The binder covers a largely helical surface of the ElaA protein, along with the loops beside it, where aromatic and aliphatic side chains lie among charged ones. No assay has been run, so every structure and every effect on binding described here is a model's prediction.

The target sequence is: MTELIVKHFSELSTSELYEILKTRFEIFVTEQECLYQDLDDKDQDAIHVFCWNEAGRVAGCLRVFWKDHDVSAGIAQIGRVVTLEHGKGIGGQLLHKGVEVAREQLKAKKIYLEAQEYAIGYYAKEGFEVVSDVFMEDGIPHVKMERNEKGDEYYFENHRFDEQPEREGEAPKLDFMNE

The starting design, a 76-residue minibinder, is: RRRFRERFEELARRKGLSRKEFVGAVFDEASPLFEELLEEFEDDDGDSDGMNHEEFLEMVKDFLQEFRELVRQYKQ

The predicted pose of the binder on its target:
């Protein structure tokens, strides 16, 4: 249904970069009332996953990069997970592709992210597990989550065809605290 | 630059807008200007490489700094 585009920052057109940032900023400010500096210089080293809607907006995006700029540690990080609208299955498809990028393009041994507490169920559907106590980041509760690649075969068998996430917890509109 | 600041300050003087409405108004005002700049930055004939992306990113950073400050001050 939704065509997901995968491009390293250096492959993005300026228009693509602009539209990704526009969607992130609109959601960060309007939905989360968070005034963080969204541009933290990690985008330049990241592979971006995104898709368009019929209105020409980026309907969802995320980025995948090496945690701490440390390729030798083998840990990929997913962050800036944003969806413009809920209810279309975009969030689940987006996260699944992000995991695929981390495993298959980066060859990461482990995938890391920091999730807002309300979104734990969303990431858990892709095999992420909570690995920390709740911590506060600018007043918003977060946890650290990890996915080990030893479970890859189990994952392929269980996620082959599902384009719509279950309705336990909808995909987050925004998860900007994944640094 | 100062053109963006003046436009944002004019929008910030409006009253009765929710923060969401204010953000939308700022985007509506800024979008055409950035679209014109995008056409000048795009690689319409092999000038460009990573330099245009970095210059564009710096302009977006400057815009976001001004916008964040205006939103922080907007308390309707």
């Amino acid at each position: 249904m939704t065509e997901l585009i995968v491009k390293h920052f250096s492959e993005l057109s300026t228009s693509e970069l602009y539209e990704i940032l526009k969607t992130r900023f609109e959601i960060f400010v309007t939905e989360q009332e968070c005034l963080y500096q969204d541009l933290d210089d990690k985008d330049q080293d990241a592979i971006h996953v995104f898709c368009w809607n019929e209105a020409g907006r980026v309907a969802g995006c995320l980025r995948v990069f090496w945690k701490d700029h440390d390729v030798s540690a083998g840990i990929a990080q997913i962050g800036r997970v944003v969806t413009l609208e809920h209810g279309k299955g975009i969030g689940g498809q987006l996260l699944h592709k992000g995991v695929e990028v981390a495993r298959e393009q980066l060859k990461a041994k482990k995938i890391y992210l920091e999730a807002q507490e309300y979104a734990i169920g969303y990431y858990a559907k892709e095999g992420f597990e909570v690995v920390s106590d709740v911590f506060m980041e600018d007043g918003i509760p977060h946890v650290k989550m990890e996915r080990n690649e030893k479970g890859d075969e189990y994952y392929f068998e269980n996620h082959r065809f599902d384009e719509q996430p279950e309705r336990e917890g909808e995909a987050p509109k925004l998860d900007f605290m994944n640094e | 630059r100062r053109r963006f600041r003046e436009r944002f300050e004019e929008l910030a003087r409006r009253k009765g807008l929710s923060r969401k409405e204010f953000v939308g108004a700022v985007f509506d005002e800024a979008s055409p200007l950035f679209e014109e700049l995008l056409e000048e930055f795009e690689d319409d004939d092999g000038d460009s490489d990573g330099m245009n992306h970095e210059e564009f990113l710096e302009m977006v950073k400057d815009f976001l700094q001004e916008f964040r400050e205006l939103v922080r001050q907007y308390k309707q």

The binder meets the target through its second and third helices. Each candidate is made from the current lead and compared with it, and mutated positions always belong to the binder.

The first candidate changes F to Y at position 67 and V to W at position 71, and is expected to be a weaker binder. In the starting design, these third-helix residues lie against target F25, V29 and L35. The larger replacements may crowd that nonpolar patch, but the candidate cannot be placed reliably on the target, so the cause is uncertain.

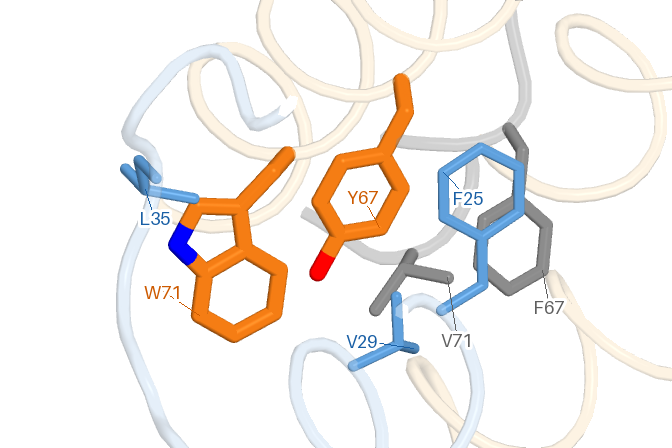
F to Y at position 67 and V to W at 71 near target F25, V29 and L35, with old side chains gray, new ones orange and target residues blue. Throughout, dashed lines are the polar contacts of just the one model drawn; the discussion ignores those that don't recur across predictions.

With L to F at position 38 and L to Q at position 64, the design is expected to be a stronger binder. Binder F38, in the second helix, keeps the leucine's contacts with target T14, S15 and Y18, and its ring may cover them more fully. Binder Q64 retains target F25 but gives up L39. Neither mutation can be credited alone, and both enter the current lead.

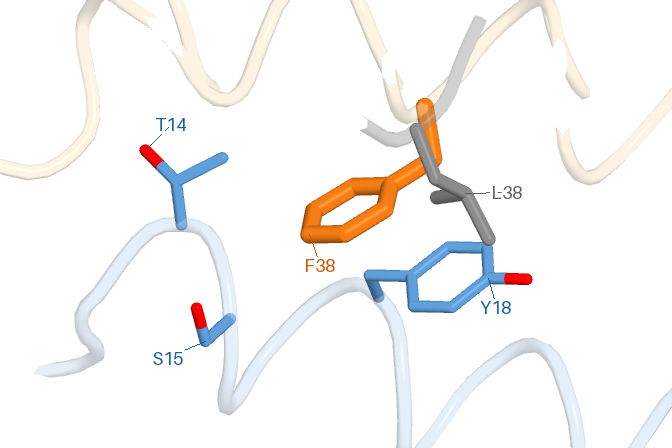
L to F at position 38 beside target T14, S15 and Y18, with the old binder laid onto the new pose.

A weaker binder is expected from V to L at position 71. The valine touches target C34 in the current lead and may leave little room for a longer side chain. This remains tentative because the candidate's placement is unreliable, and valine stays.

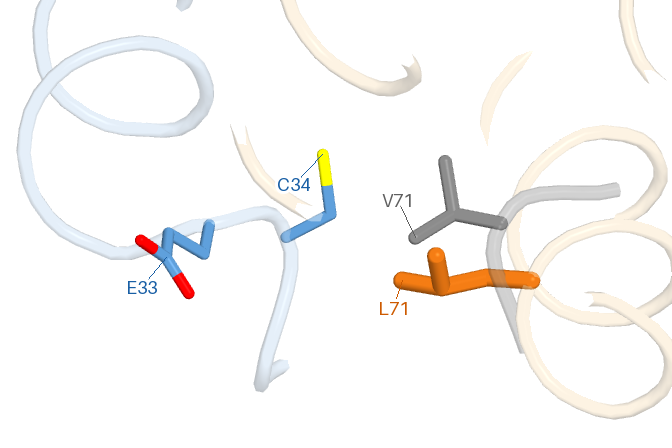
V to L at position 71 near target E33 and C34, with the candidate laid onto the earlier design's pose.

Changing F to Y at position 38 and K to R at position 61 leaves predicted binding about the same. The tyrosine meets the same target residues as the phenylalanine. The arginine shifts from target L39 to Q37 while preserving the salt bridge to D41. Both exchanges conserve the side chain's character, and neither is adopted.

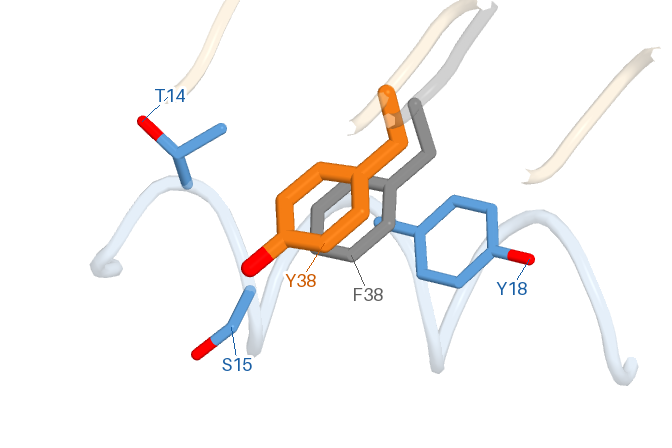
F to Y at position 38 beside target T14, S15 and Y18.

The candidate with G to V at position 50 and F to L at position 56 is expected to be a stronger binder. Position 50 sits in a loop and has no lasting target contact with either residue. Binder L56, in the third helix, keeps target L17 and Y18 and adds T14, suggesting a better fit for the smaller side chain. Binder E35 and E42 also gain hydrogen bonds to target Y18 and S15, respectively, although binder K61 loses its salt bridge. Both mutations are carried forward.

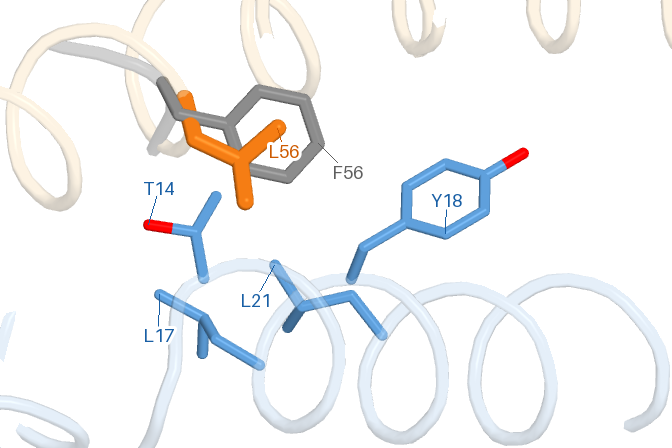
F to L at position 56 among target T14, L17, Y18 and L21.

Together, E to S at position 35, E to D at position 42 and F to H at position 67 are expected to give a weaker binder. The serine still hydrogen-bonds to target Y18 but loses the salt bridge to K22. The shorter aspartate, in a loop, no longer hydrogen-bonds to target S15. The histidine keeps target F25 and V29 but is more polar than these partners. Any of the mutations could contribute, and none is kept.

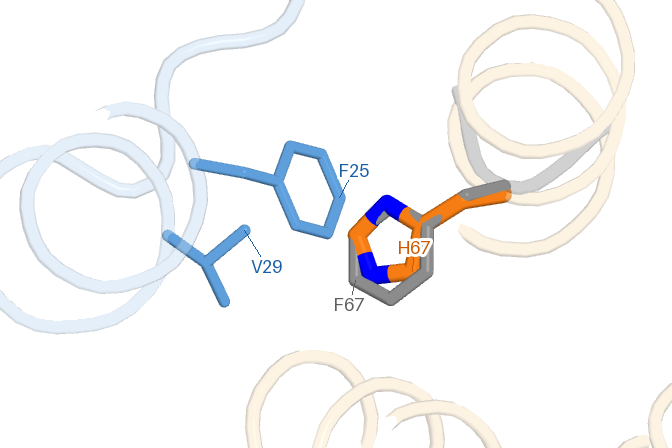
F to H at position 67 beside target F25 and V29.

After F to I at position 34, the design is expected to be a weaker binder. Both residues rest on target Y18, while binder H53 loses its packing against target L12. These contacts explain little, though isoleucine's branching near the backbone may suit this second-helix site poorly. The current lead stands.

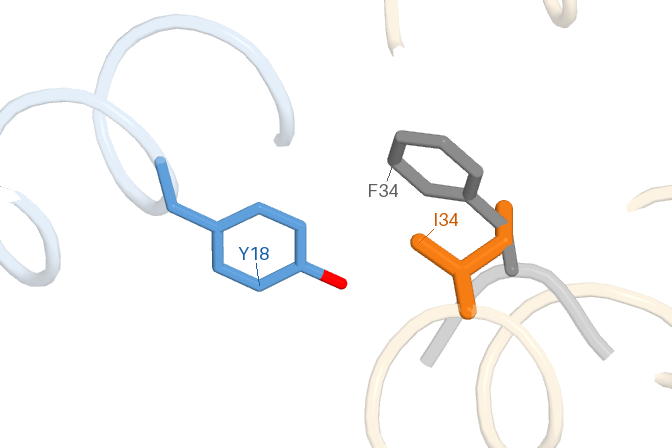
F to I at position 34 beside target Y18.

Combining E to P at position 35, F to Y at position 38 and L to M at position 57 is expected to make a much weaker binder. The proline loses both the hydrogen bond to target Y18 and the salt bridge to K22, and may distort the second helix. The tyrosine preserves its predecessor's contacts, and the methionine trades target Q44 for L21. Proline is the likeliest cause, although it is not tested alone, and the set is discarded.

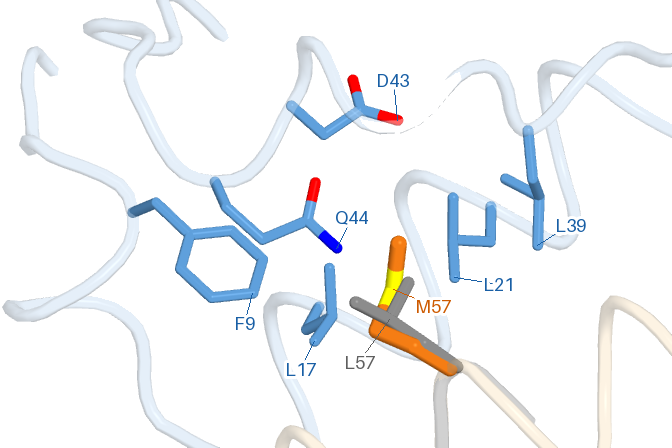
L to M at position 57 among target F9, L17, L21, L39 and Q44.

F to Y at position 27 is expected to yield a stronger binder. This second-helix ring keeps target F25, E26 and T30, reaches V29 and gains a hydrogen bond to E26. Tyrosine plausibly suits a site where nonpolar surface borders an acidic side chain. The candidate becomes the current lead.

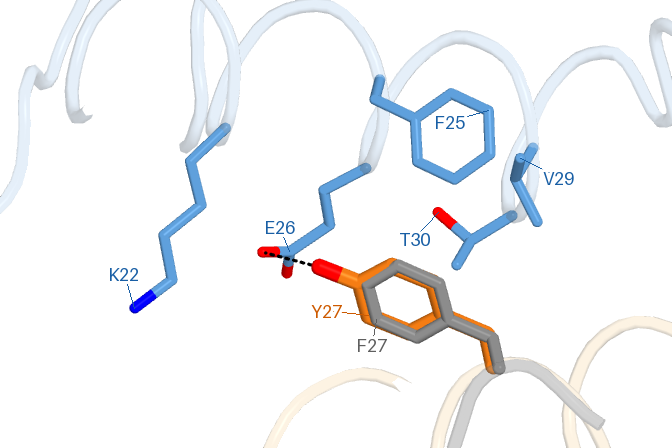
F to Y at position 27 among target K22, F25, E26, V29 and T30.

A candidate carrying F to Q at position 34, E to D at position 35 and E to Q at position 42 is expected to be a stronger binder. Binder Q34 still lies on target Y18, so that contact does not require a ring. Binder D35 keeps the salt bridge to target K22 and the hydrogen bond to Y18, adds a backbone hydrogen bond to Y18, and no longer sits close to the like-charged E19. Binder Q42 preserves the hydrogen bond to target S15. Reduced repulsion may help, but the effects cannot be separated, and all three are carried forward.

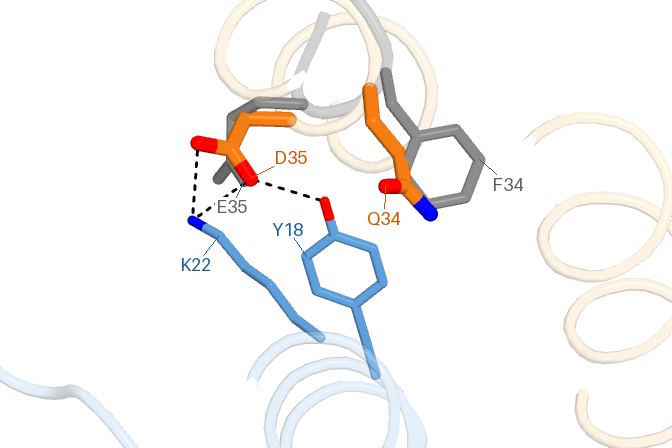
E to D at position 35 and F to Q at 34 beside target Y18 and K22.

Reverting L to F at position 56 is expected to produce a much weaker binder. The ring keeps target L17 and Y18 but loses T14. Elsewhere, binder Y27 loses its hydrogen bond, and binder M59 and F63 lose target Y18 and F25, respectively, as though the extra bulk shifts the interface. This single mutation supports leucine's part in the earlier gain, and leucine stays.

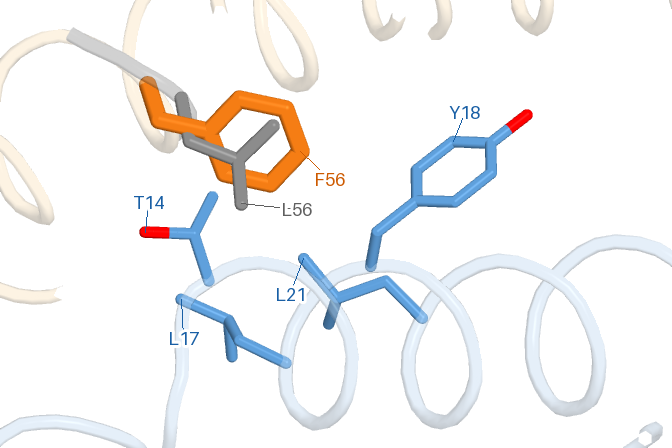
L to F at position 56 among target T14, L17, Y18 and L21.

With R to Y at position 19, L to E at position 56 and R to M at position 72, a much weaker binder is expected. In the current lead, binder R19 only grazes target L35, while binder R72 hydrogen-bonds to its backbone. Methionine cannot replace that side-chain bond, and glutamate would bring charge to the leucine's largely nonpolar site. No dependable pose emerges to confirm either explanation, and the candidate is dropped.

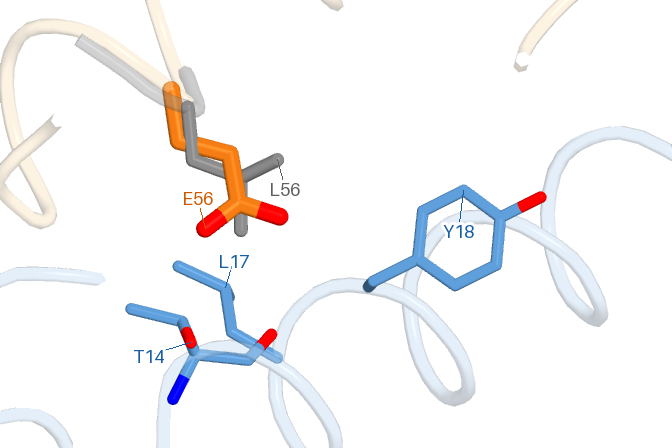
L to E at position 56 near target T14, L17 and Y18.

The pairing of R to Y at position 19 with F to R at position 67 is expected to be a much weaker binder. Position 19 remains at the fringe of the interface. Binder R67 still reaches target F25 and V29, so the likely cost is a charge against nonpolar surface, though the mutation is not isolated. Neither is retained.

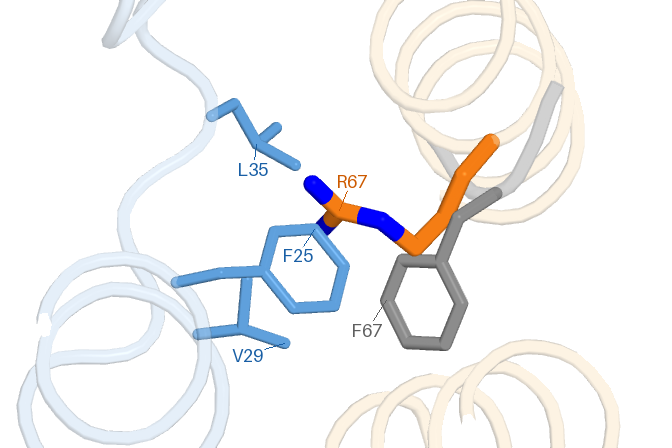
F to R at position 67 near target F25, V29 and L35.

Changing L to R at position 56, V to I at position 60 and F to L at position 63 is expected to give a much weaker binder. In the current lead, binder V60 rests on target L21 and L39, and binder F63 on target F25. Charge at position 56 or altered packing along the third helix could be responsible, but the candidate's pose is too uncertain to say. The current lead is unchanged.

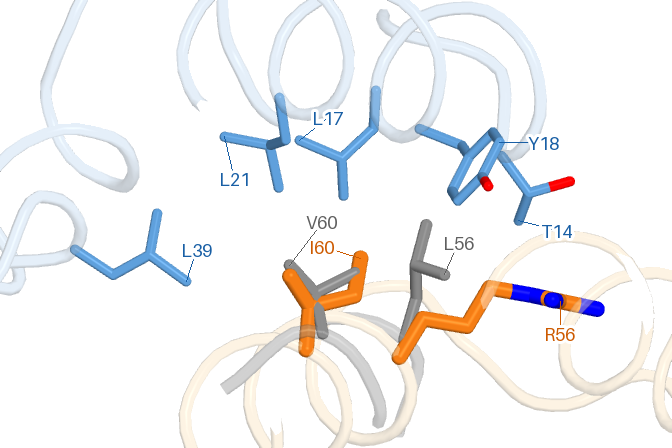
V to I at position 60 and L to R at 56 near target T14, L17, Y18, L21 and L39.

A stronger binder is expected from H to N at position 53 with R to I at position 68, both in the third helix. The asparagine keeps target F9 and L17 and the hydrogen bond to the L12 backbone. The isoleucine gives up the arginine's hydrogen bonds to target L35 and Q37, but packs against F25 as well as L35 and Y36. Nonpolar packing may outweigh those bonds, though neither mutation is tested alone. Elsewhere, binder Q34 gains a hydrogen bond to target Y18 and binder Y27 loses its bond to target E26. Both mutations join the current lead.

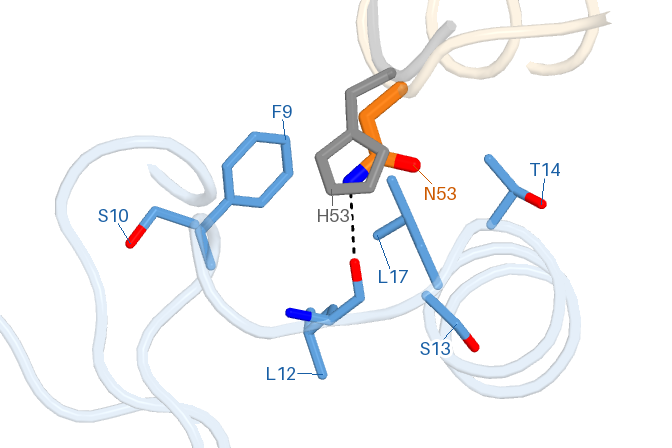
H to N at position 53 among target F9, L12, T14 and L17.

With G to R at position 24, the design is expected to be a binder of similar strength. The glycine scarcely reaches target T30, whereas the arginine packs against it and forms a salt bridge with E26. An exposed ion pair may add little in water, and binder Y27 also loses target V29. Glycine is retained.

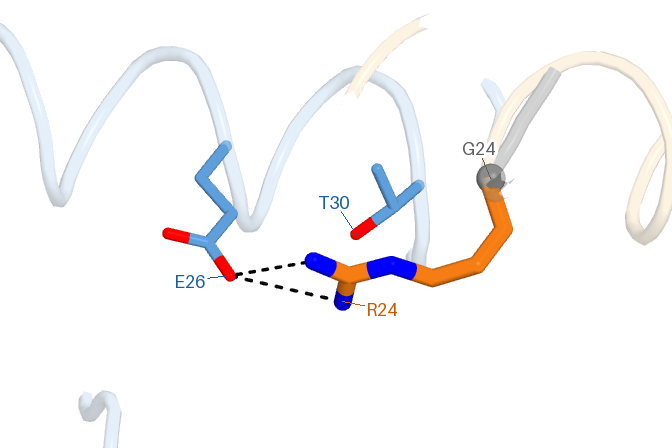
G to R at position 24 beside target E26 and T30.

The best design is the lead that gained N53 and I68. It has a confidently modelled interface and is expected to be a much stronger binder than the starting design.

Its sequence is: RRRFRERFEELARRKGLSRKEFVGAVYDEASPLQDELFEEFQDDDGDSDVMNNEELLEMVKDFQQEFIELVRQYKQ

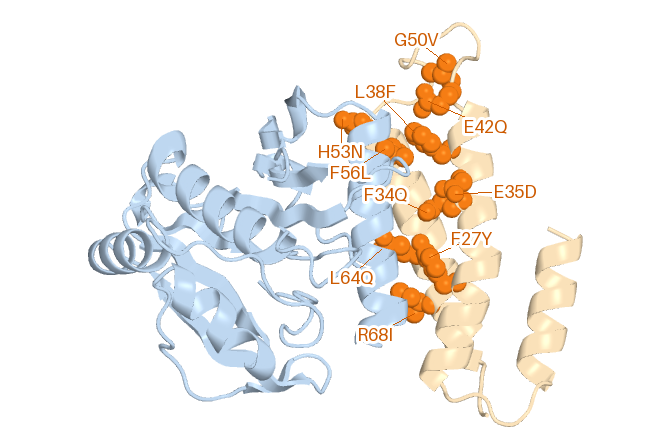
The final complex, with the target pale blue, the binder pale orange and side chains that differ from the start as orange spheres.

The predictions favor a nonpolar core along the binder's third helix. Single mutations support leucine over phenylalanine at position 56, against target T14, L17 and Y18, and more tentatively valine over leucine at 71. Binder L57 and V60 cover target L39, while binder F63, F67 and I68 gather around target F25.

Around that core, the predictions favor side chains that combine packing with polar contacts. Tyrosine at position 27, near target E26, has direct support. Support from combined mutations extends to phenylalanine at 38 and glutamine at 34 on target Y18, aspartate at 35 between target Y18 and K22, and asparagine at 53 by the target's L12 backbone. They disfavor isoleucine at 34 and, on the evidence of combined mutations, charge at 56 or 67 and serine or proline at 35. An added salt bridge from position 24 brings no clear predicted gain.